# Designing a minibinder against a spore coat protein U domain

Our target is a spore coat protein U domain-containing protein from a Vulcanimicrobiota bacterium, or possibly one domain of it: MHRPLATVLLLTALVVPATARARNVSRFGVNIISCVVNSNGGNLTNGVNLVYYNTHDSAATEVDFRVNYKGQHYLLIDKGTFTRGAQINHNLTNSLTGQPWYGPAPKLCRVERVYLANGTALY

We start from this minibinder of 69 residues: DLSDAEFDRKARRAARRVIRMFRDDGYTLVSMKKNPARRAYELAFRDDETGEPRRARAAPDDGAHALRD

Structure prediction before any mutation:
Amino acid sequence: MHRPLATVLLLTALVVPATARARNVSRFGVNIISCVVNSNGGNLTNGVNLVYYNTHDSAATEVDFRVNYKGQHYLLIDKGTFTRGAQINHNLTNSLTGQPWYGPAPKLCRVERVYLANGTALY
Amino acid sequence: DLSDAEFDRKARRAARRVIRMFRDDGYTLVSMKKNPARRAYELAFRDDETGEPRRARAAPDDGAHALRD
Repeated sequence: MHRPLATVLLLTALVVPATARARNVSRFGVNIISCVVNSNGGNLTNGVNLVYYNTHDSAATEVDFRVNYKGQHYLLIDKGTFTRGAQINHNLTNSLTGQPWYGPAPKLCRVERVYLANGTALY
Repeated sequence: DLSDAEFDRKARRAARRVIRMFRDDGYTLVSMKKNPARRAYELAFRDDETGEPRRARAAPDDGAHALRD
């Protein structure tokens, strides 16, 4: 049994999860700091530069990122041993030719799946 | 090897951490089952907005933070 305050709070729900779908979507205990296209005019190793860190006590052994770029979704997979709190800065690509990785930042970079060394999996 | 009681305590702690993490990410727990063969809890979730199912396996933490071998 509670006061009519709950009714007032429902009105505030109109304030916008559109912003909760920010261009970088951290989840599953992995936080994205930066997600940008890495294309330099003289560099043919084009892809997505992801800066991120694992917050789990167990090391992460794989982090998969979903990236929406130029109307397409890409799954970029980073494998390694990513201990808690270590800032990871990796260029990830799914292309041998550097396509489509030229120009603006992705519209979406989202942690899609996380696998931990201790056997925990978030998928 | 962990005793059964110690495993259950550590595995439940890990599962609670995963449940909290998923809740903060906008997922609601649908089911939780102990899996003794994998020495872990199997968790099922649903995205609050889209209904997309997600799953997790929560295992006891590595011994890196434990005082025991």

Let's look at the site. The target offers a loop carrying R27, F28 and G29, and a strand running from G119 to Y123. The binder's first helix lays V18, M21 and F22 on a hydrophobic patch around target F28 and L122. Its third strand pairs with the target's strand through the backbones of R55 and R57, while binder R54 forms a salt bridge with target E112.

Every structure and effect here comes from comparing computed models of the interface, not from measurement. Each candidate is built on, and judged against, the best design so far, which I call the reference.

1. We begin with Y27F+R57Q. Binder Y27 hydrogen-bonds to target R27 and rests on F28, while binder R57 bonds to the backbone of target G119 and A121. Owing to this pair, the complex is predicted to weaken sharply. No reliable pose emerges, so we cannot say which substitution is responsible, and we keep the starting design.

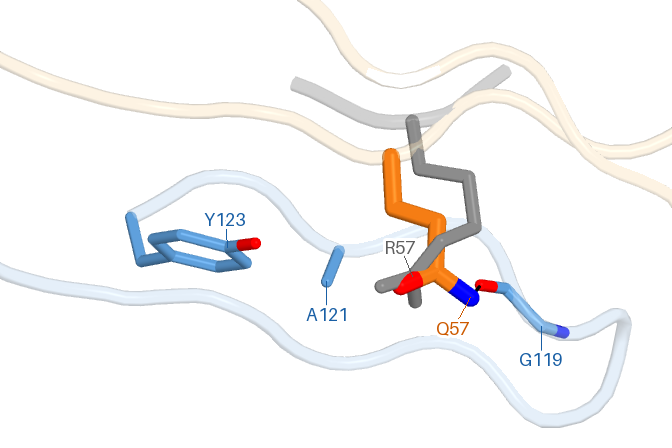
R57Q beside target G119, A121 and Y123, with the old side chain gray, the new one orange and target residues blue. Dashes in these pictures mark polar contacts in a single prediction; the text goes by what most predictions agree on, which may be fewer bonds.

2. Next is A66H, at a binder loop position with no steady hold on the target. In the model, it appears inconsequential for binding. The histidine finds no partner either, which probably explains the result, although binder R54 slips off target F28. The reference stays.

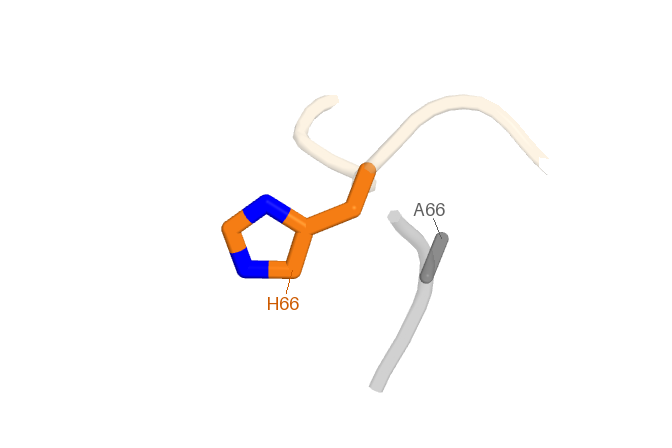
A66H, with no target residue near enough to draw.

3. Now take D25E+Y27W+E49K. Binder D25, in the helix, and Y27, in the first strand, both engage target R27 and F28; the loop residue E49 has no steady partner. This variant is predicted to leave the binder far less able to bind. It cannot be placed with confidence and is dropped. Tryptophan may be too bulky here, but nothing isolates it.

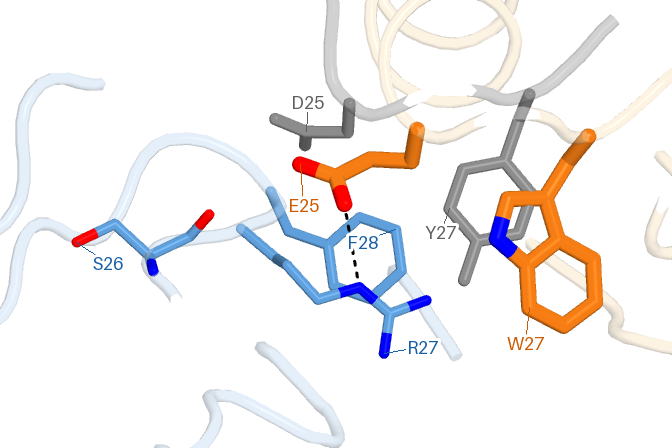
D25E+Y27W beside target S26, R27 and F28.

4. F22V+A56L shrinks a helix residue lying on target F28 and L122, and enlarges a strand residue that also meets L122. The pair greatly weakens predicted binding. We get no dependable pose and discard it. One possibility is that leucine crowds the place where the strands pair.

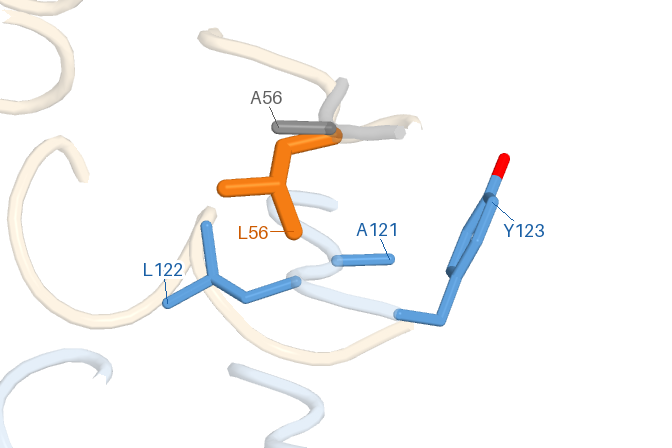
A56L laid onto the reference pose, with target A121, L122 and Y123.

5. Consider D25E+Y27F+P36R. Binder D25 leans on target R27 and bonds to the F28 backbone, binder Y27 hydrogen-bonds to that same arginine, and P36 sits in a loop without steady contact. Under this variant, interaction is predicted to be favoured, and it becomes the reference. E25 keeps the backbone bond and now also rests on target F28, F27 lies against target R27, and R36 stays free. Glutamate's extra reach may help, though the three came together. Since Y27F is tolerated here, suspicion for the first candidate shifts toward R57Q.

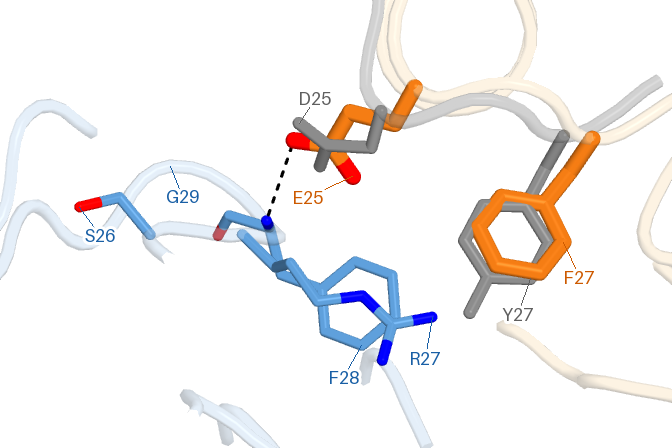
D25E+Y27F beside target S26, R27, F28 and G29.

6. In M21I+R54I, the methionine sits among target F28, H56 and L122, and the arginine holds target E112 by a salt bridge and a bond to its backbone. This binder is expected to bind far less avidly than the reference. No convincing pose remains. Isoleucine cannot supply arginine's polar contacts, a plausible cost, but either substitution could contribute.

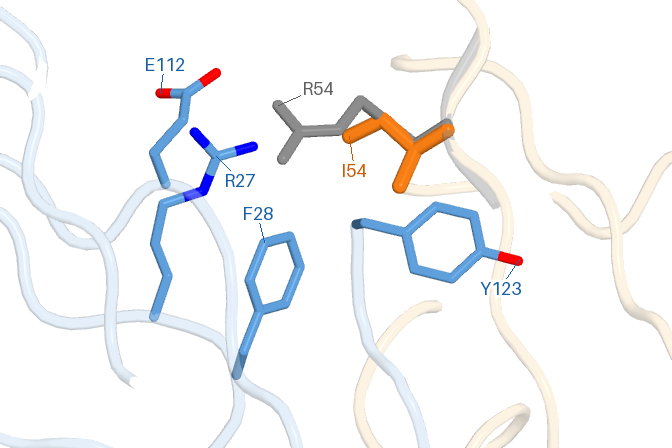
R54I laid onto the reference pose, with target R27, F28, E112 and Y123.

7. We turn to R57Q+P60L+G63V. Binder R57 pairs with and rests on target A121; in the following loop, P60 grazes target N118, and G63 grazes A117 and N118. Owing to these substitutions, the modelled complex weakens severely, with no settled pose. Proline and glycine both shape loops, so replacing them might disturb this one, though R57Q is again a suspect.

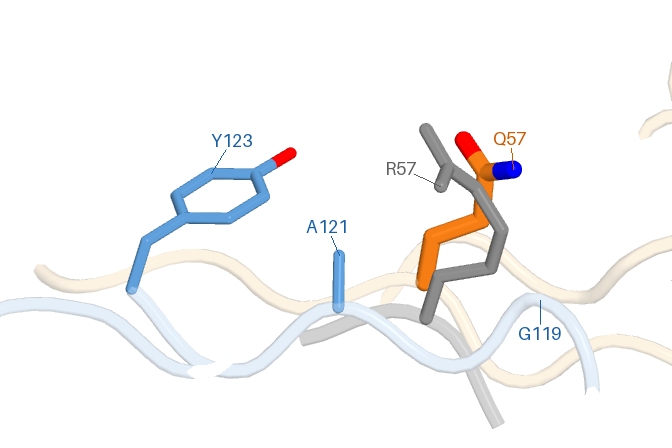
R57Q beside target G119, A121 and Y123.

8. A59P changes a loop alanine that touches target G119 and hydrogen-bonds through its backbone to T120. It appears strongly beneficial to predicted binding, and we carry it forward. Proline gives up that bond but nestles against target G119 and T120. Elsewhere, binder R54 gains contact with target Y123, and binder E52 approaches the like-charged target E112. Here one substitution earns the credit, probably because its ring adds contact surface and stiffens the end of the pairing strand.

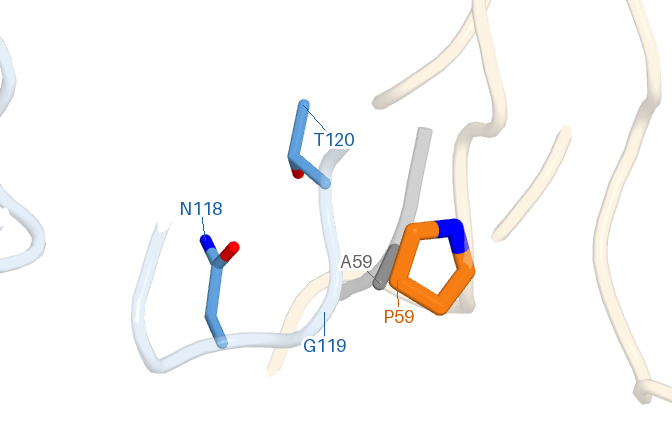
A59P beside target N118, G119 and T120.

9. Next comes E25N+E52S+P59F. Binder E25 engages target R27 and F28, E52 lies near target E112, and P59 covers target G119 and T120. This variant is expected to leave the binder much less able to bind, and its placement is uncertain. Any relief of charge repulsion may be outweighed by shortening residue 25 or losing the proline.

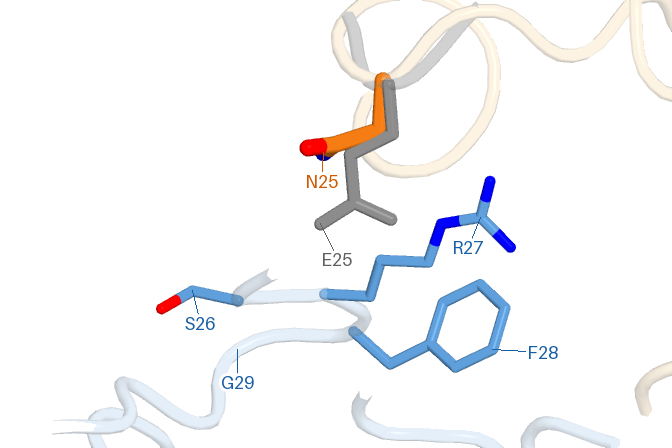
E25N laid onto the reference pose, with target S26, R27, F28 and G29.

10. M21W+H65R+R68N alters the methionine on target F28, H56 and L122, a loop histidine bonded to target D57, and a loop arginine without a steady partner. The combination weakens computed binding drastically and yields no trustworthy pose. A rigid tryptophan may not fit where flexible methionine does, but that is only an inference.

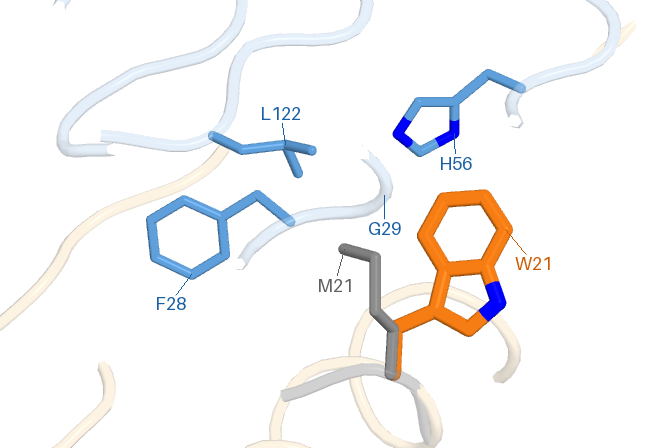
M21W laid onto the reference pose, with target F28, G29, H56 and L122.

11. E25Q+R57N neutralises the glutamate lying against target R27 and F28, and the arginine paired with target A121. Under this variant, interaction is predicted to be heavily disfavoured. With no reliable pose, we can only suggest that the negative charge suits target R27, or that asparagine supports the binder's strand poorly.

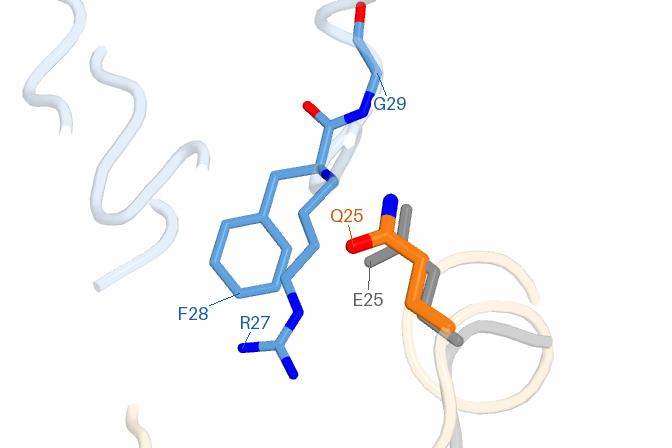
E25Q laid onto the reference pose, with target R27, F28 and G29.

12. A66H returns on the current reference, where the alanine still has no steady contact. By the prediction, this binder should bind about as avidly as the reference. The histidine again engages nothing, suggesting a position outside the interface, and it is not kept.

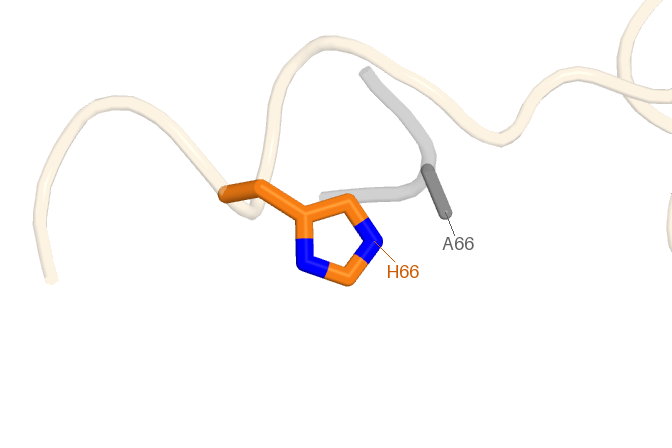
A66H, with the old binder laid onto the new pose and no target residue near enough to draw.

13. Now for M21I+H65F. Binder M21 spans target F28, H56 and L122, and H65 bonds to target D57. Owing to the pair, the computed complex weakens greatly. This time we have a pose: I21 reaches only target F28, and F65 touches D57 without a hydrogen bond. Binder R54 gains a bond to the target Y123 backbone, apparently too little compensation. Isoleucine's shorter reach and the lost histidine bond are both plausible causes.

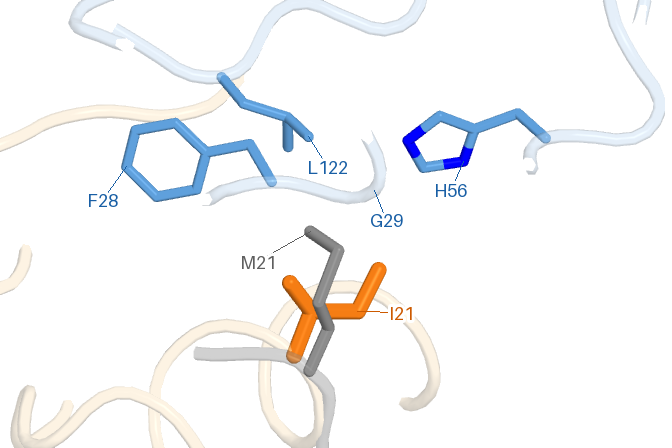
M21I beside target F28, G29, H56 and L122.

14. F22T+A58V replaces the helix ring resting on target F28 and L122, and a strand alanine with no steady contact. The pair appears beneficial to modelled binding and becomes the reference. T22 keeps target F28, and V58 just brushes T120. Binder E25 adds a bond to the target G29 backbone, and E49 gains salt bridges to target R23 and R27, while binder V18 and R57 lose some packing. Perhaps the smaller residue 22 lets the binder settle toward the target's loop, but neither substitution is tested alone.

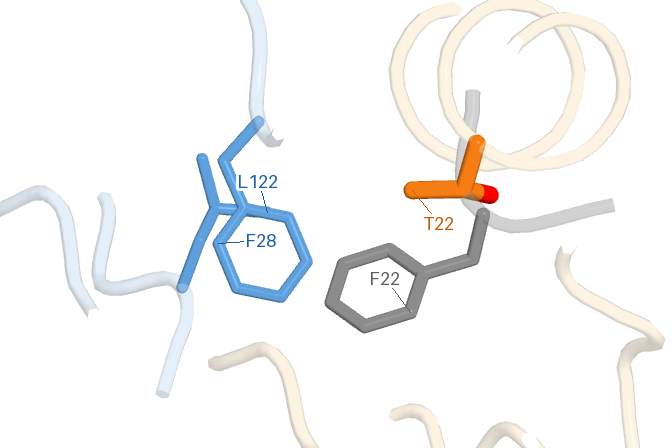
F22T beside target F28 and L122.

15. In V18E+E25A+R57K, the valine skims target L122, the glutamate bonds to the backbone of target F28 and G29, and the arginine pairs with target A121. This variant is predicted to leave the binder far less able to bind, and no clear pose survives. Alanine cannot make glutamate's side-chain bonds, and a charge beside target L122 may add to the cost.

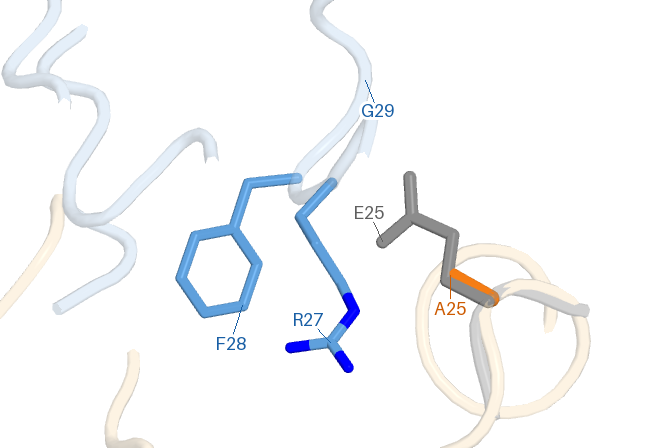
E25A laid onto the reference pose, with target R27, F28 and G29.

16. Then we have F27Y+R55M+A56I. Binder F27 lies on target R27 and F28, R55 pairs with and rests on Y123, and A56 lightly touches target A121, L122 and Y123. The set weakens predicted binding severely, leaving the pose unresolved. Tyrosine was compatible with the starting pose, so crowding at binder position 56 is a tempting explanation, as with leucine earlier, though unproven.

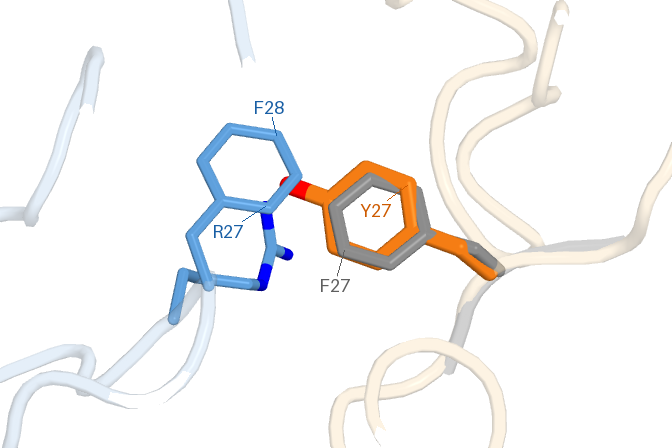
F27Y laid onto the reference pose, with target R27 and F28.

17. D1M+R23E+E25D changes two binder residues without steady contacts and shortens the glutamate that holds target R27, F28 and G29. Under this variant, interaction is expected to be disfavoured. D25 keeps target R27 and the F28 backbone bond, but loses the G29 bond and its packing against F28. Binder T22 also leaves F28, and the E49 salt bridges disappear, although A56 settles on target L122. This again suggests that length matters at position 25.

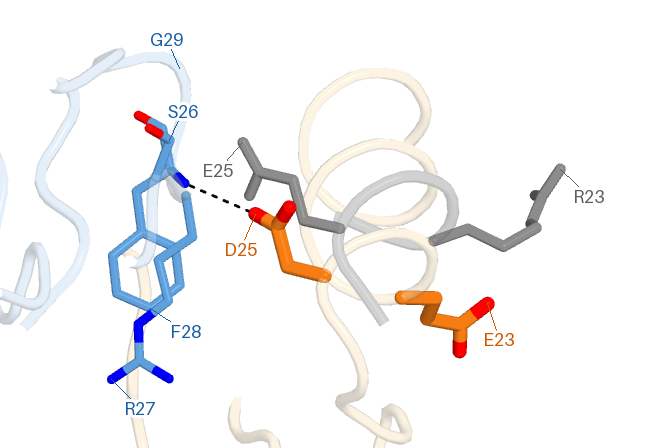
Binder E25D+R23E, with target S26, R27, F28 and G29.

18. Consider E25G+E49Y+R54H. Binder E25 grips the target loop, E49 bridges to target R23 and R27, and R54 engages target F28, E112 and Y123. This binder is predicted to bind much less avidly than the reference. G25 and Y49 make no steady contacts. H54 retains target F28 and Y123 and bonds to R27, but loses E112. The combined loss of charged partners is a likely cause.

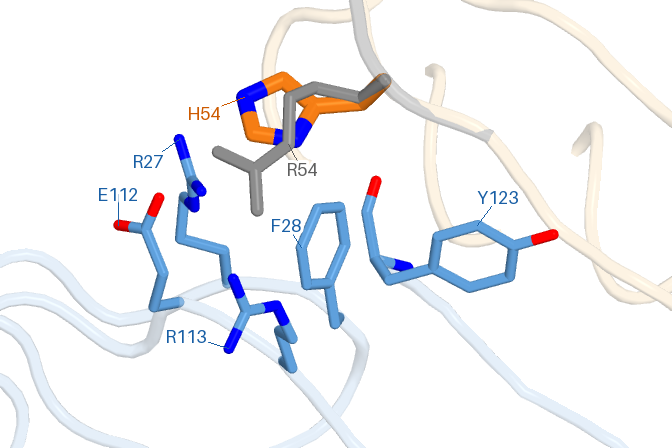
R54H beside target R27, F28, E112, R113 and Y123.

19. D47R reverses the charge of a residue in the binder's second strand that forms a salt bridge with target R27. Owing to this substitution alone, the complex is predicted to weaken sharply. No credible pose remains, most likely because attraction to that arginine turns into repulsion. The reference stands.

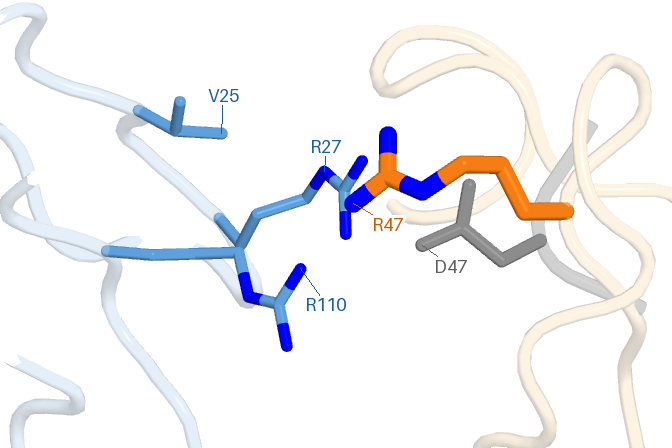
D47R laid onto the reference pose, with target V25, R27 and R110.

The best design overall is candidate 14, which carries F22T+D25E+Y27F+P36R+A58V+A59P and is predicted to bind far better than the start: DLSDAEFDRKARRAARRVIRMTRDEGFTLVSMKKNRARRAYELAFRDDETGEPRRARVPPDDGAHALRD

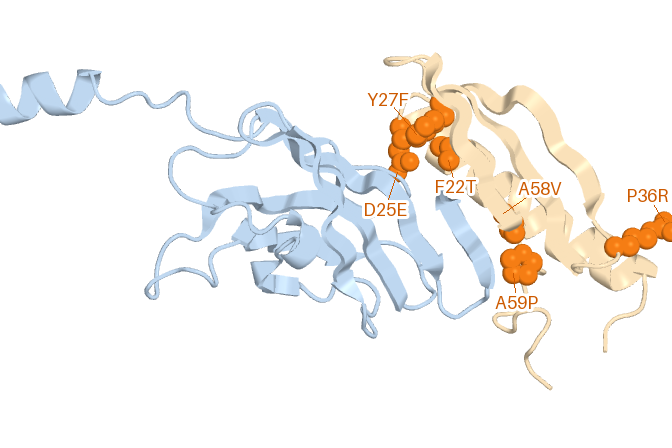
The final complex, with the target pale blue, the binder pale orange and side chains that differ from the start as orange spheres.

So what does this target want? Around its R23 and R27, the predictions favour acidic partners: aspartate at binder position 47, glutamate at 49, and at 25 a glutamate long enough to reach the backbone of target F28 and G29. On the hydrophobic patch, they favour a flexible methionine at binder position 21, with F27 and T22 also covering target F28. Along the target's strand, they favour backbone pairing through binder R55 and R57, a small residue at 56 and proline at 59, with R54 reaching across to target E112.

The predictions argue against a positive charge at binder position 47, a shorter or neutral residue at 25, branched or bulky replacements at 21 and 56, and giving up R54, R57 or H65. The cleanest evidence is for P59 and D47, each tested by a single substitution; the other preferences are inferred from substitutions made together.